# Mutating a nanobody against a bacterial EAL domain-containing protein

Our target was a bacterial EAL domain-containing protein: MQIKVEVSDELAMRLSSLQEQLPQILELGLREWSADVQSGFSGLADVLEFLANLPTPEEILALKPSEALQQHINNLLEKNRTVGLTPEEERSWQQYEYVEHLVRVAKAKALLKLKEAKE

Our starting nanobody, numbered sequentially along its chain, was: EVQLVESGGRLVRTGGSLRLSCAASGDTRSIVVMGWFRQAPGKEREVVAEIYNVGGATWHADFVKGRFTISRDNAKNTVYLQMNSLKPEDTAVYYCAAVTLERIFGLEEHWGQGTQVTVSS

All the structures and binding effects here came from computer prediction, and none was measured in a laboratory.

## 1. V54I

Let's begin in the binder's CDR2, where Val54 rested against the target's Ala108 and Lys109. V54I came out far behind in the prediction. No reliable complex emerged, perhaps because the extra methyl group was hard to accommodate so close to the helix.

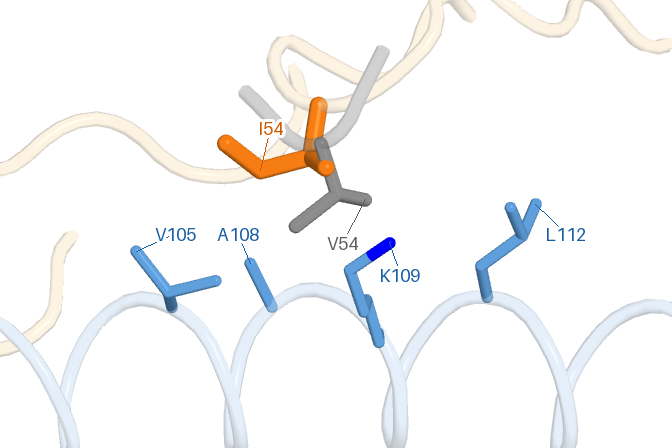
V54I near target Val105, Ala108, Lys109 and Leu112, with the old side chain gray, the new one orange and target residues blue. Dashes in these pictures mark polar contacts in a single prediction; the text follows the consensus of the predictions, so the two can differ.

## 2. E102T

In CDR3, E102T replaced a glutamate that only grazed target Glu100. This mutant came out ahead in the prediction and became the parent sequence. Threonine made equally little contact, though binder Arg103 now reached target Leu77. Removing a negative charge near Glu100 plausibly eased repulsion.

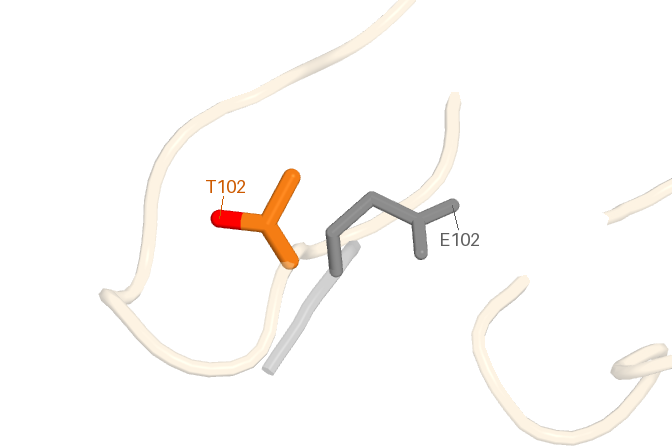
E102T, with no target residue close enough to draw.

## 3. V32M/V54E/W59Y

Here three binder residues changed together: Val32, touching target Ala108; Val54, touching Ala108 and Lys109; and Trp59, lying against Lys115 and hydrogen-bonding to Glu119. The prediction put this mutant far behind. Met32 added target Lys107, but Glu54 only skimmed the helix, and both Tyr59 and binder Arg29 lacked the earlier hydrogen bonds. Any of those losses might have mattered.

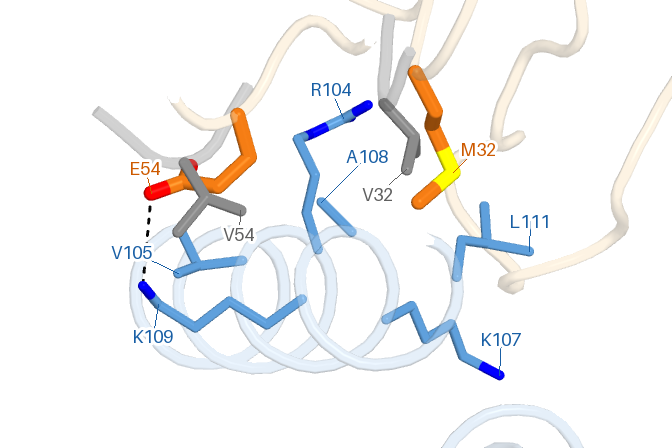
V32M/V54E near target Lys107, Ala108 and Lys109.

## 4. S30V

Ser30, in CDR1, just brushed target Arg104. With S30V the prediction was about level, so the parent sequence stayed. Valine lightly touched target Glu100 and Arg104, and a few contacts shifted elsewhere. This position was probably too peripheral to matter much.

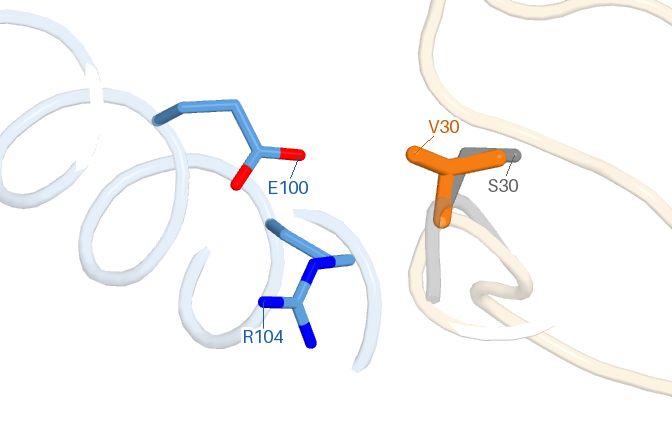
S30V beside target Glu100 and Arg104.

## 5. R29K

Next door, binder Arg29 made a backbone hydrogen bond with target Arg104. R29K came out neither ahead nor behind and was not kept. Lysine preserved both the bond and the positive charge, which likely explains the tie.

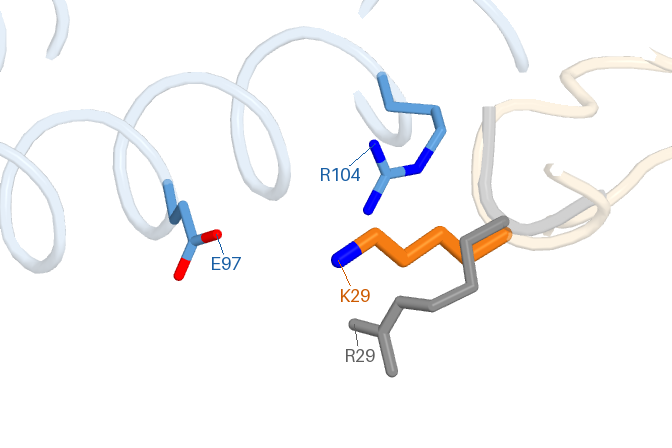
R29K with target Glu97 and Arg104.

## 6. R103D

Binder Arg103 leaned on target Leu77 and formed a salt bridge with Glu100. Reversing its charge with R103D left the mutant far behind in the prediction. The nanobody could not be placed reliably, presumably because a short acidic side chain would lose the packing and repel Glu100.

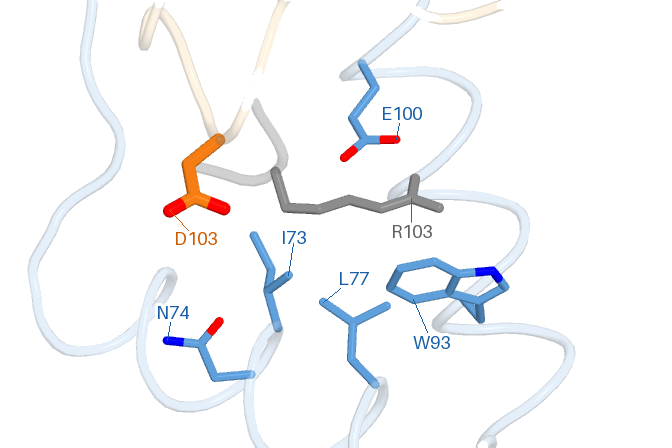
R103D laid onto the parent sequence's pose, near target Leu77, Trp93 and Glu100.

## 7. F105W

Phe105, in CDR3, sat among target Pro65, Val99, Glu100 and Val103, with a backbone hydrogen bond to Lys107. F105W came out ahead in the prediction and joined E102T in the parent sequence.

Tryptophan kept the backbone bond, gave up Glu100, and reached target Val47, Leu63, Lys64 and Leu69. It also hydrogen-bonded to target Tyr96. Its larger ring, which carries a hydrogen-bond donor that phenylalanine lacks, probably filled this mostly hydrophobic pocket better, outweighing binder Arg103's lost contact with target Leu77.

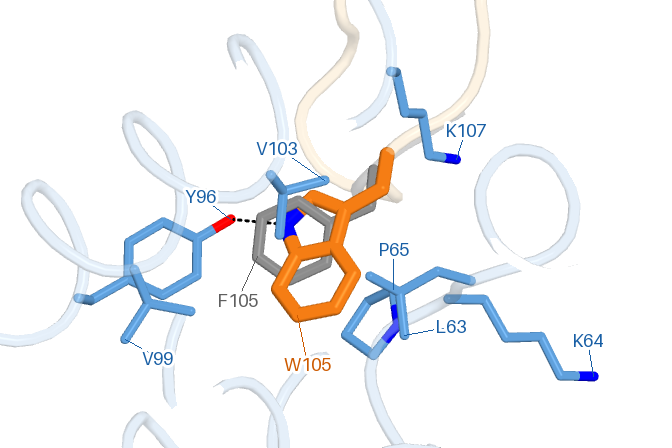
F105W among target Leu63, Pro65, Tyr96 and Val103.

## 8. V32I/V54I/W105F

Now isoleucines replaced binder Val32, on target Arg104 and Ala108, and binder Val54, on Ala108 and Lys109, while the pocket's tryptophan reverted to phenylalanine. The combination fell far behind in the prediction. Both isoleucines touched more of the helix, but Phe105 lost the Tyr96 hydrogen bond and much of tryptophan's reach. Ile54 and Phe105 had each trailed in single comparisons, so both may have contributed.

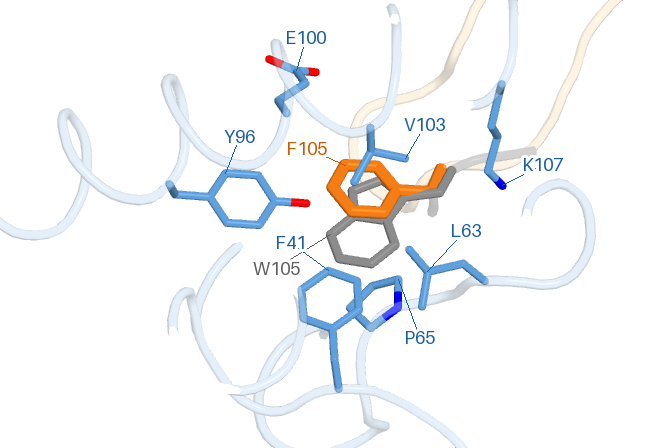
W105F among target Phe41, Pro65, Tyr96 and Val103.

## 9. W105D

What about aspartate for binder Trp105, whose contacts included target Leu63, Pro65 and Val103? W105D came out far behind, with no dependable predicted complex. A small charged group would probably leave the pocket unfilled and be costly to bury.

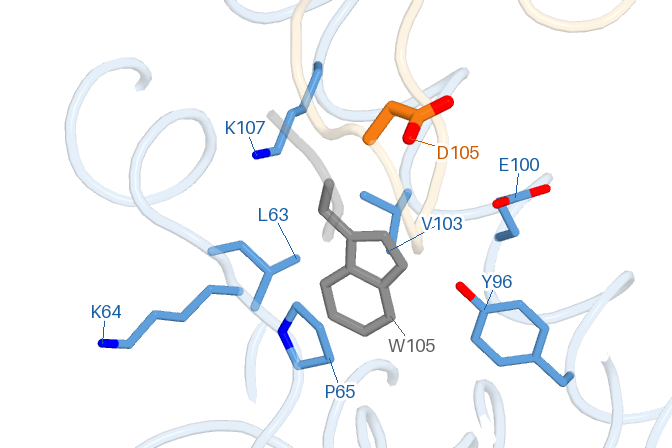
W105D laid onto the parent sequence's pose, near target Pro65, Tyr96 and Glu100.

## 10. Y52F/R103G/W105L

Binder Tyr52 lay against target Leu111 and Leu112, binder Arg103 engaged Trp93, Tyr96 and Glu100, and Trp105 filled the pocket. Changing them to phenylalanine, glycine and leucine put the mutant far behind in the prediction. No convincing arrangement remained. Losing the salt bridge and the large ring seemed the likeliest cause, though we cannot separate the mutations.

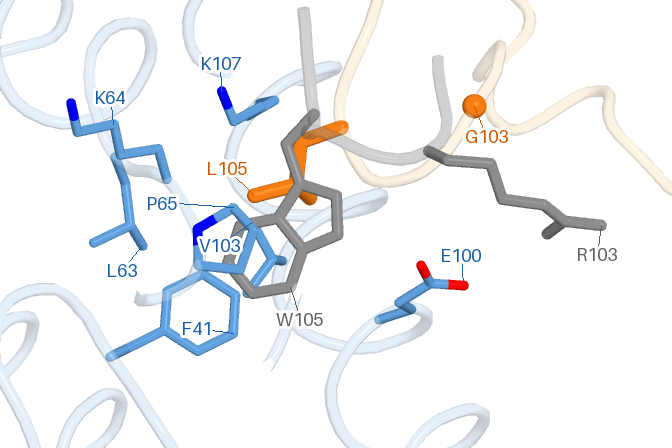
R103G/W105L near target Pro65, Glu100 and Val103.

## 11. E50K/T102Q/L107D

On the binder, Glu50 formed a salt bridge with target Lys115, Thr102 grazed target Glu100, and Leu107 touched target Leu111. Mutated together, they came out far behind in the prediction, with the binding geometry unresolved. Lysine facing lysine, or aspartate facing leucine, could each have been responsible.

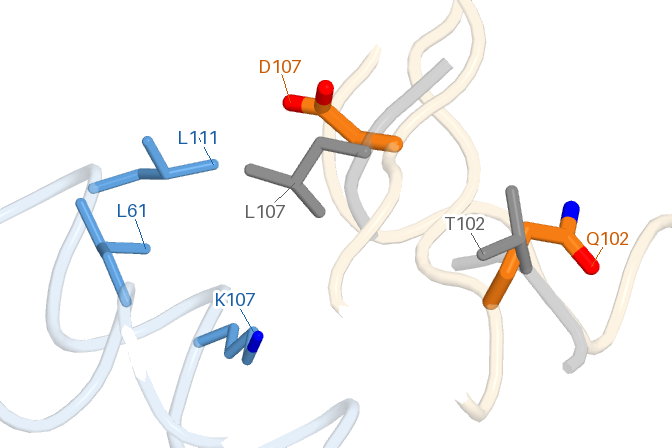
T102Q/L107D laid onto the parent sequence's pose, near target Leu61, Lys107 and Leu111.

## 12. W105N

Back at the pocket, asparagine replaced binder Trp105, the hydrogen-bond partner of target Tyr96. The prediction placed W105N far behind and gave no trustworthy complex. Since asparagine is neutral, aspartate's trouble was probably more than charge: both lack a broad nonpolar surface.

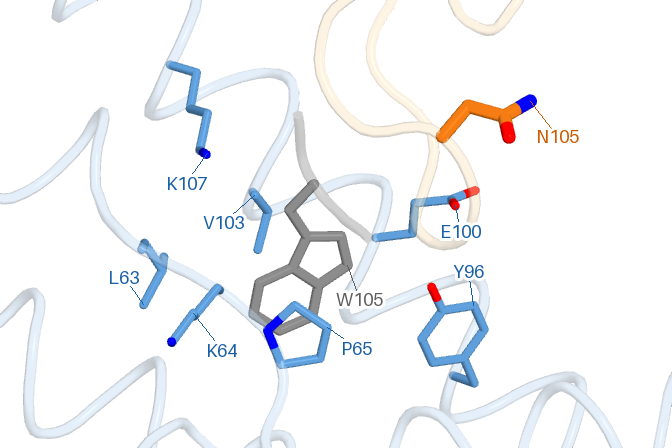
W105N laid onto the parent sequence's pose, near target Leu63, Tyr96 and Val103.

## 13. Y52T/A57V/W105D

This mutant altered binder Tyr52, on target Leu111 and Leu112, along with binder Ala57, just reaching Leu112, and Trp105 in the pocket. It came out far behind in the prediction, without a reliable placement. W105D had done that alone, so we learned little about the other mutations.

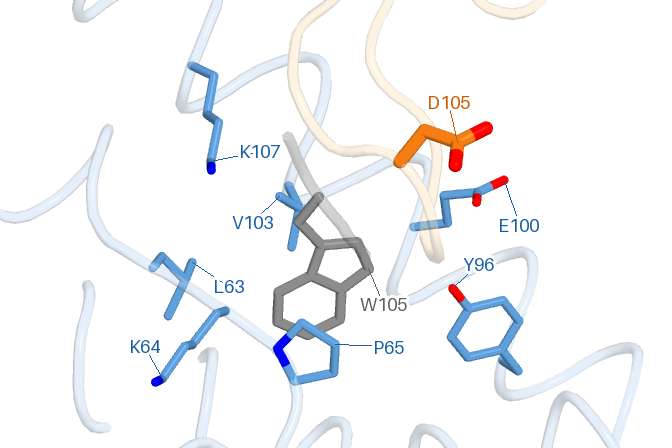
W105D from this mutant, laid onto the parent sequence's pose near target Pro65, Tyr96 and Val103.

## 14. V32N

Binder Val32 rested on target Arg104 and Ala108. Swapping in asparagine sent the mutant far behind in the prediction. Its placement was uncertain, perhaps because a polar amide suited Ala108's methyl group poorly.

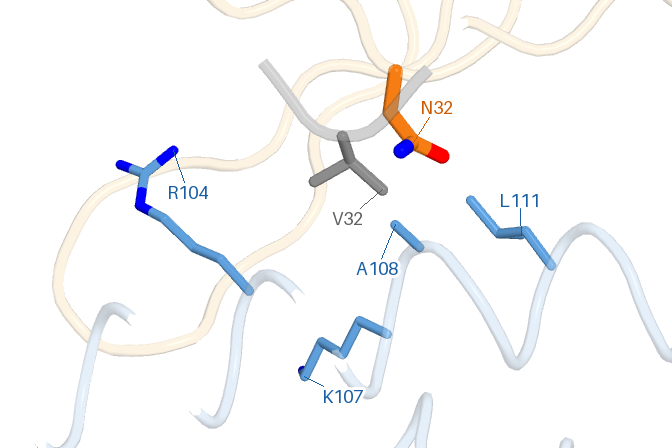
V32N facing target Arg104, Lys107, Ala108 and Leu111.

## 15. R29Y/Y52L/L101N

These three binder positions lined one target helix: Arg29 at Arg104, Tyr52 at Leu111 and Leu112, and Leu101 at Val103, Arg104 and Lys107. In the prediction the mutant came out far behind. No credible complex was found; lost hydrophobic packing is a reasonable guess, but no single mutation can be blamed.

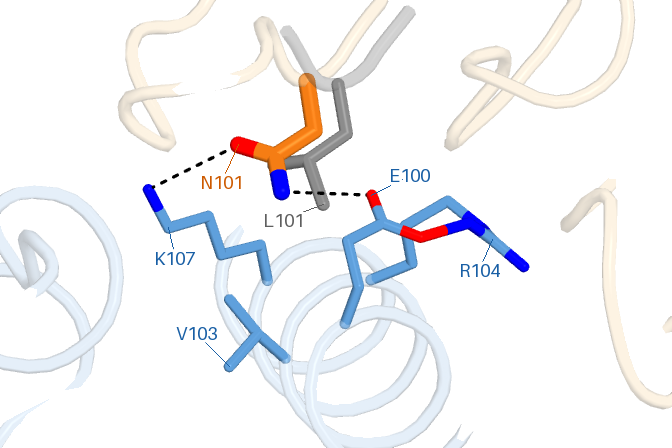
L101N near target Val103, Arg104 and Lys107.

## 16. S30T/V32L/I104S

Before these mutations, binder Ser30 brushed target Arg104, Val32 touched target Arg104 and Ala108, and Ile104 lay against target Gln70. The trio came out ahead in the prediction and entered the parent sequence.

Leu32 added target Lys107, Thr30 stayed peripheral, and Ser104 only skimmed target Lys64, Pro65 and Gln70. Binder Arg103 lost its backbone bond with target Tyr96. Leucine's reach may have helped, or serine may have suited a polar edge. Met32 and Ile32 had also reached Lys107 in mutants that trailed, so that contact alone did not explain the result.

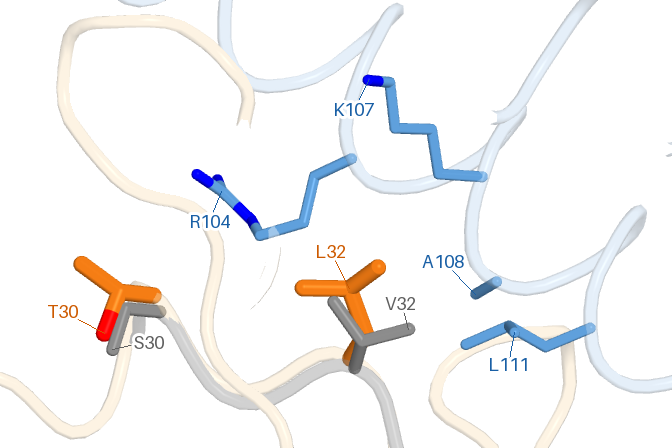
S30T/V32L beside target Arg104, Lys107 and Ala108.

## 17. E50V/Y52F/A57P

In CDR2, Glu50 paired with target Lys115, Tyr52 covered target Leu111 and Leu112, and Ala57 grazed Leu112. Replacing all three left the mutant far behind in the prediction. Phe52 kept both leucines and Pro57 settled against Leu112, but Val50 made no consistent contact. The missing salt bridge was the clearest suspect, although no mutant isolated it.

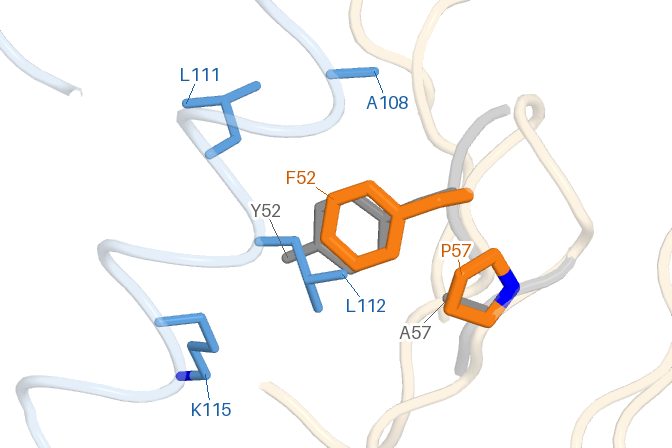
Y52F/A57P near target Leu111, Leu112 and Lys115.

## 18. T30V

Binder Thr30 made only glancing contact with target Arg104. T30V came out about even in the prediction, leaving the parent sequence unchanged. Valine brushed target Glu100 and Arg104, again suggesting a tolerant position.

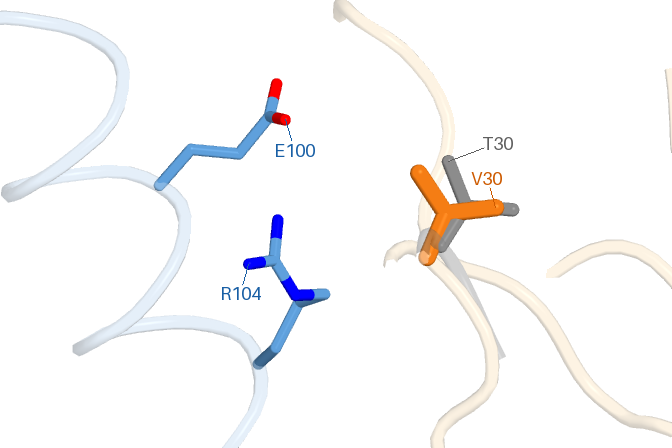
T30V beside target Glu100 and Arg104.

## What the predictions favored

The best design carried S30T/V32L/E102T/I104S/F105W and came out far ahead of the start, with a confidently predicted interface: EVQLVESGGRLVRTGGSLRLSCAASGDTRTILVMGWFRQAPGKEREVVAEIYNVGGATWHADFVKGRFTISRDNAKNTVYLQMNSLKPEDTAVYYCAAVTLTRSWGLEEHWGQGTQVTVSS

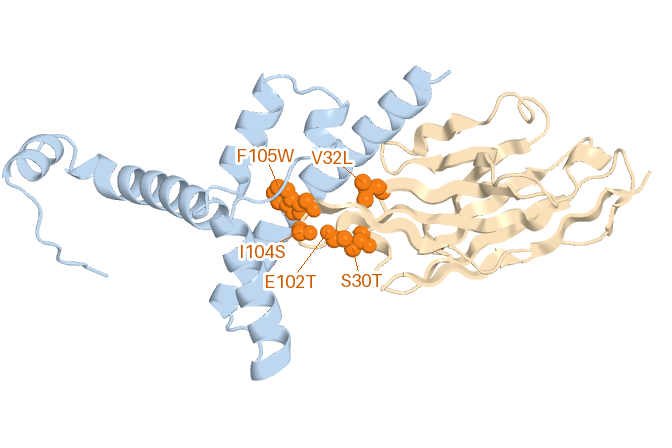
The whole complex, with the target pale blue, the binder pale orange and side chains that differ from the start as orange spheres.

So what did this target want? Most clearly, the predictions favored tryptophan at binder position 105, filling the pocket around target Leu63, Pro65 and Val103 and hydrogen-bonding to Tyr96. They favored complementary charges too: Arg103 opposite target Glu100, neutral threonine at 102 and, less certainly, Glu50 opposite target Lys115.

Along the target helix, they favored a nonpolar side chain such as leucine at binder position 32 and compact valine at 54. Binder Tyr52, Trp59, Leu101 and Leu107 completed the packing, though none was tested alone, while position 30 accepted several small residues and 29 accepted lysine. The choices to avoid, by these predictions, were small polar residues at 105, acids at 102 or 103, asparagine at 32 and extra bulk at 54.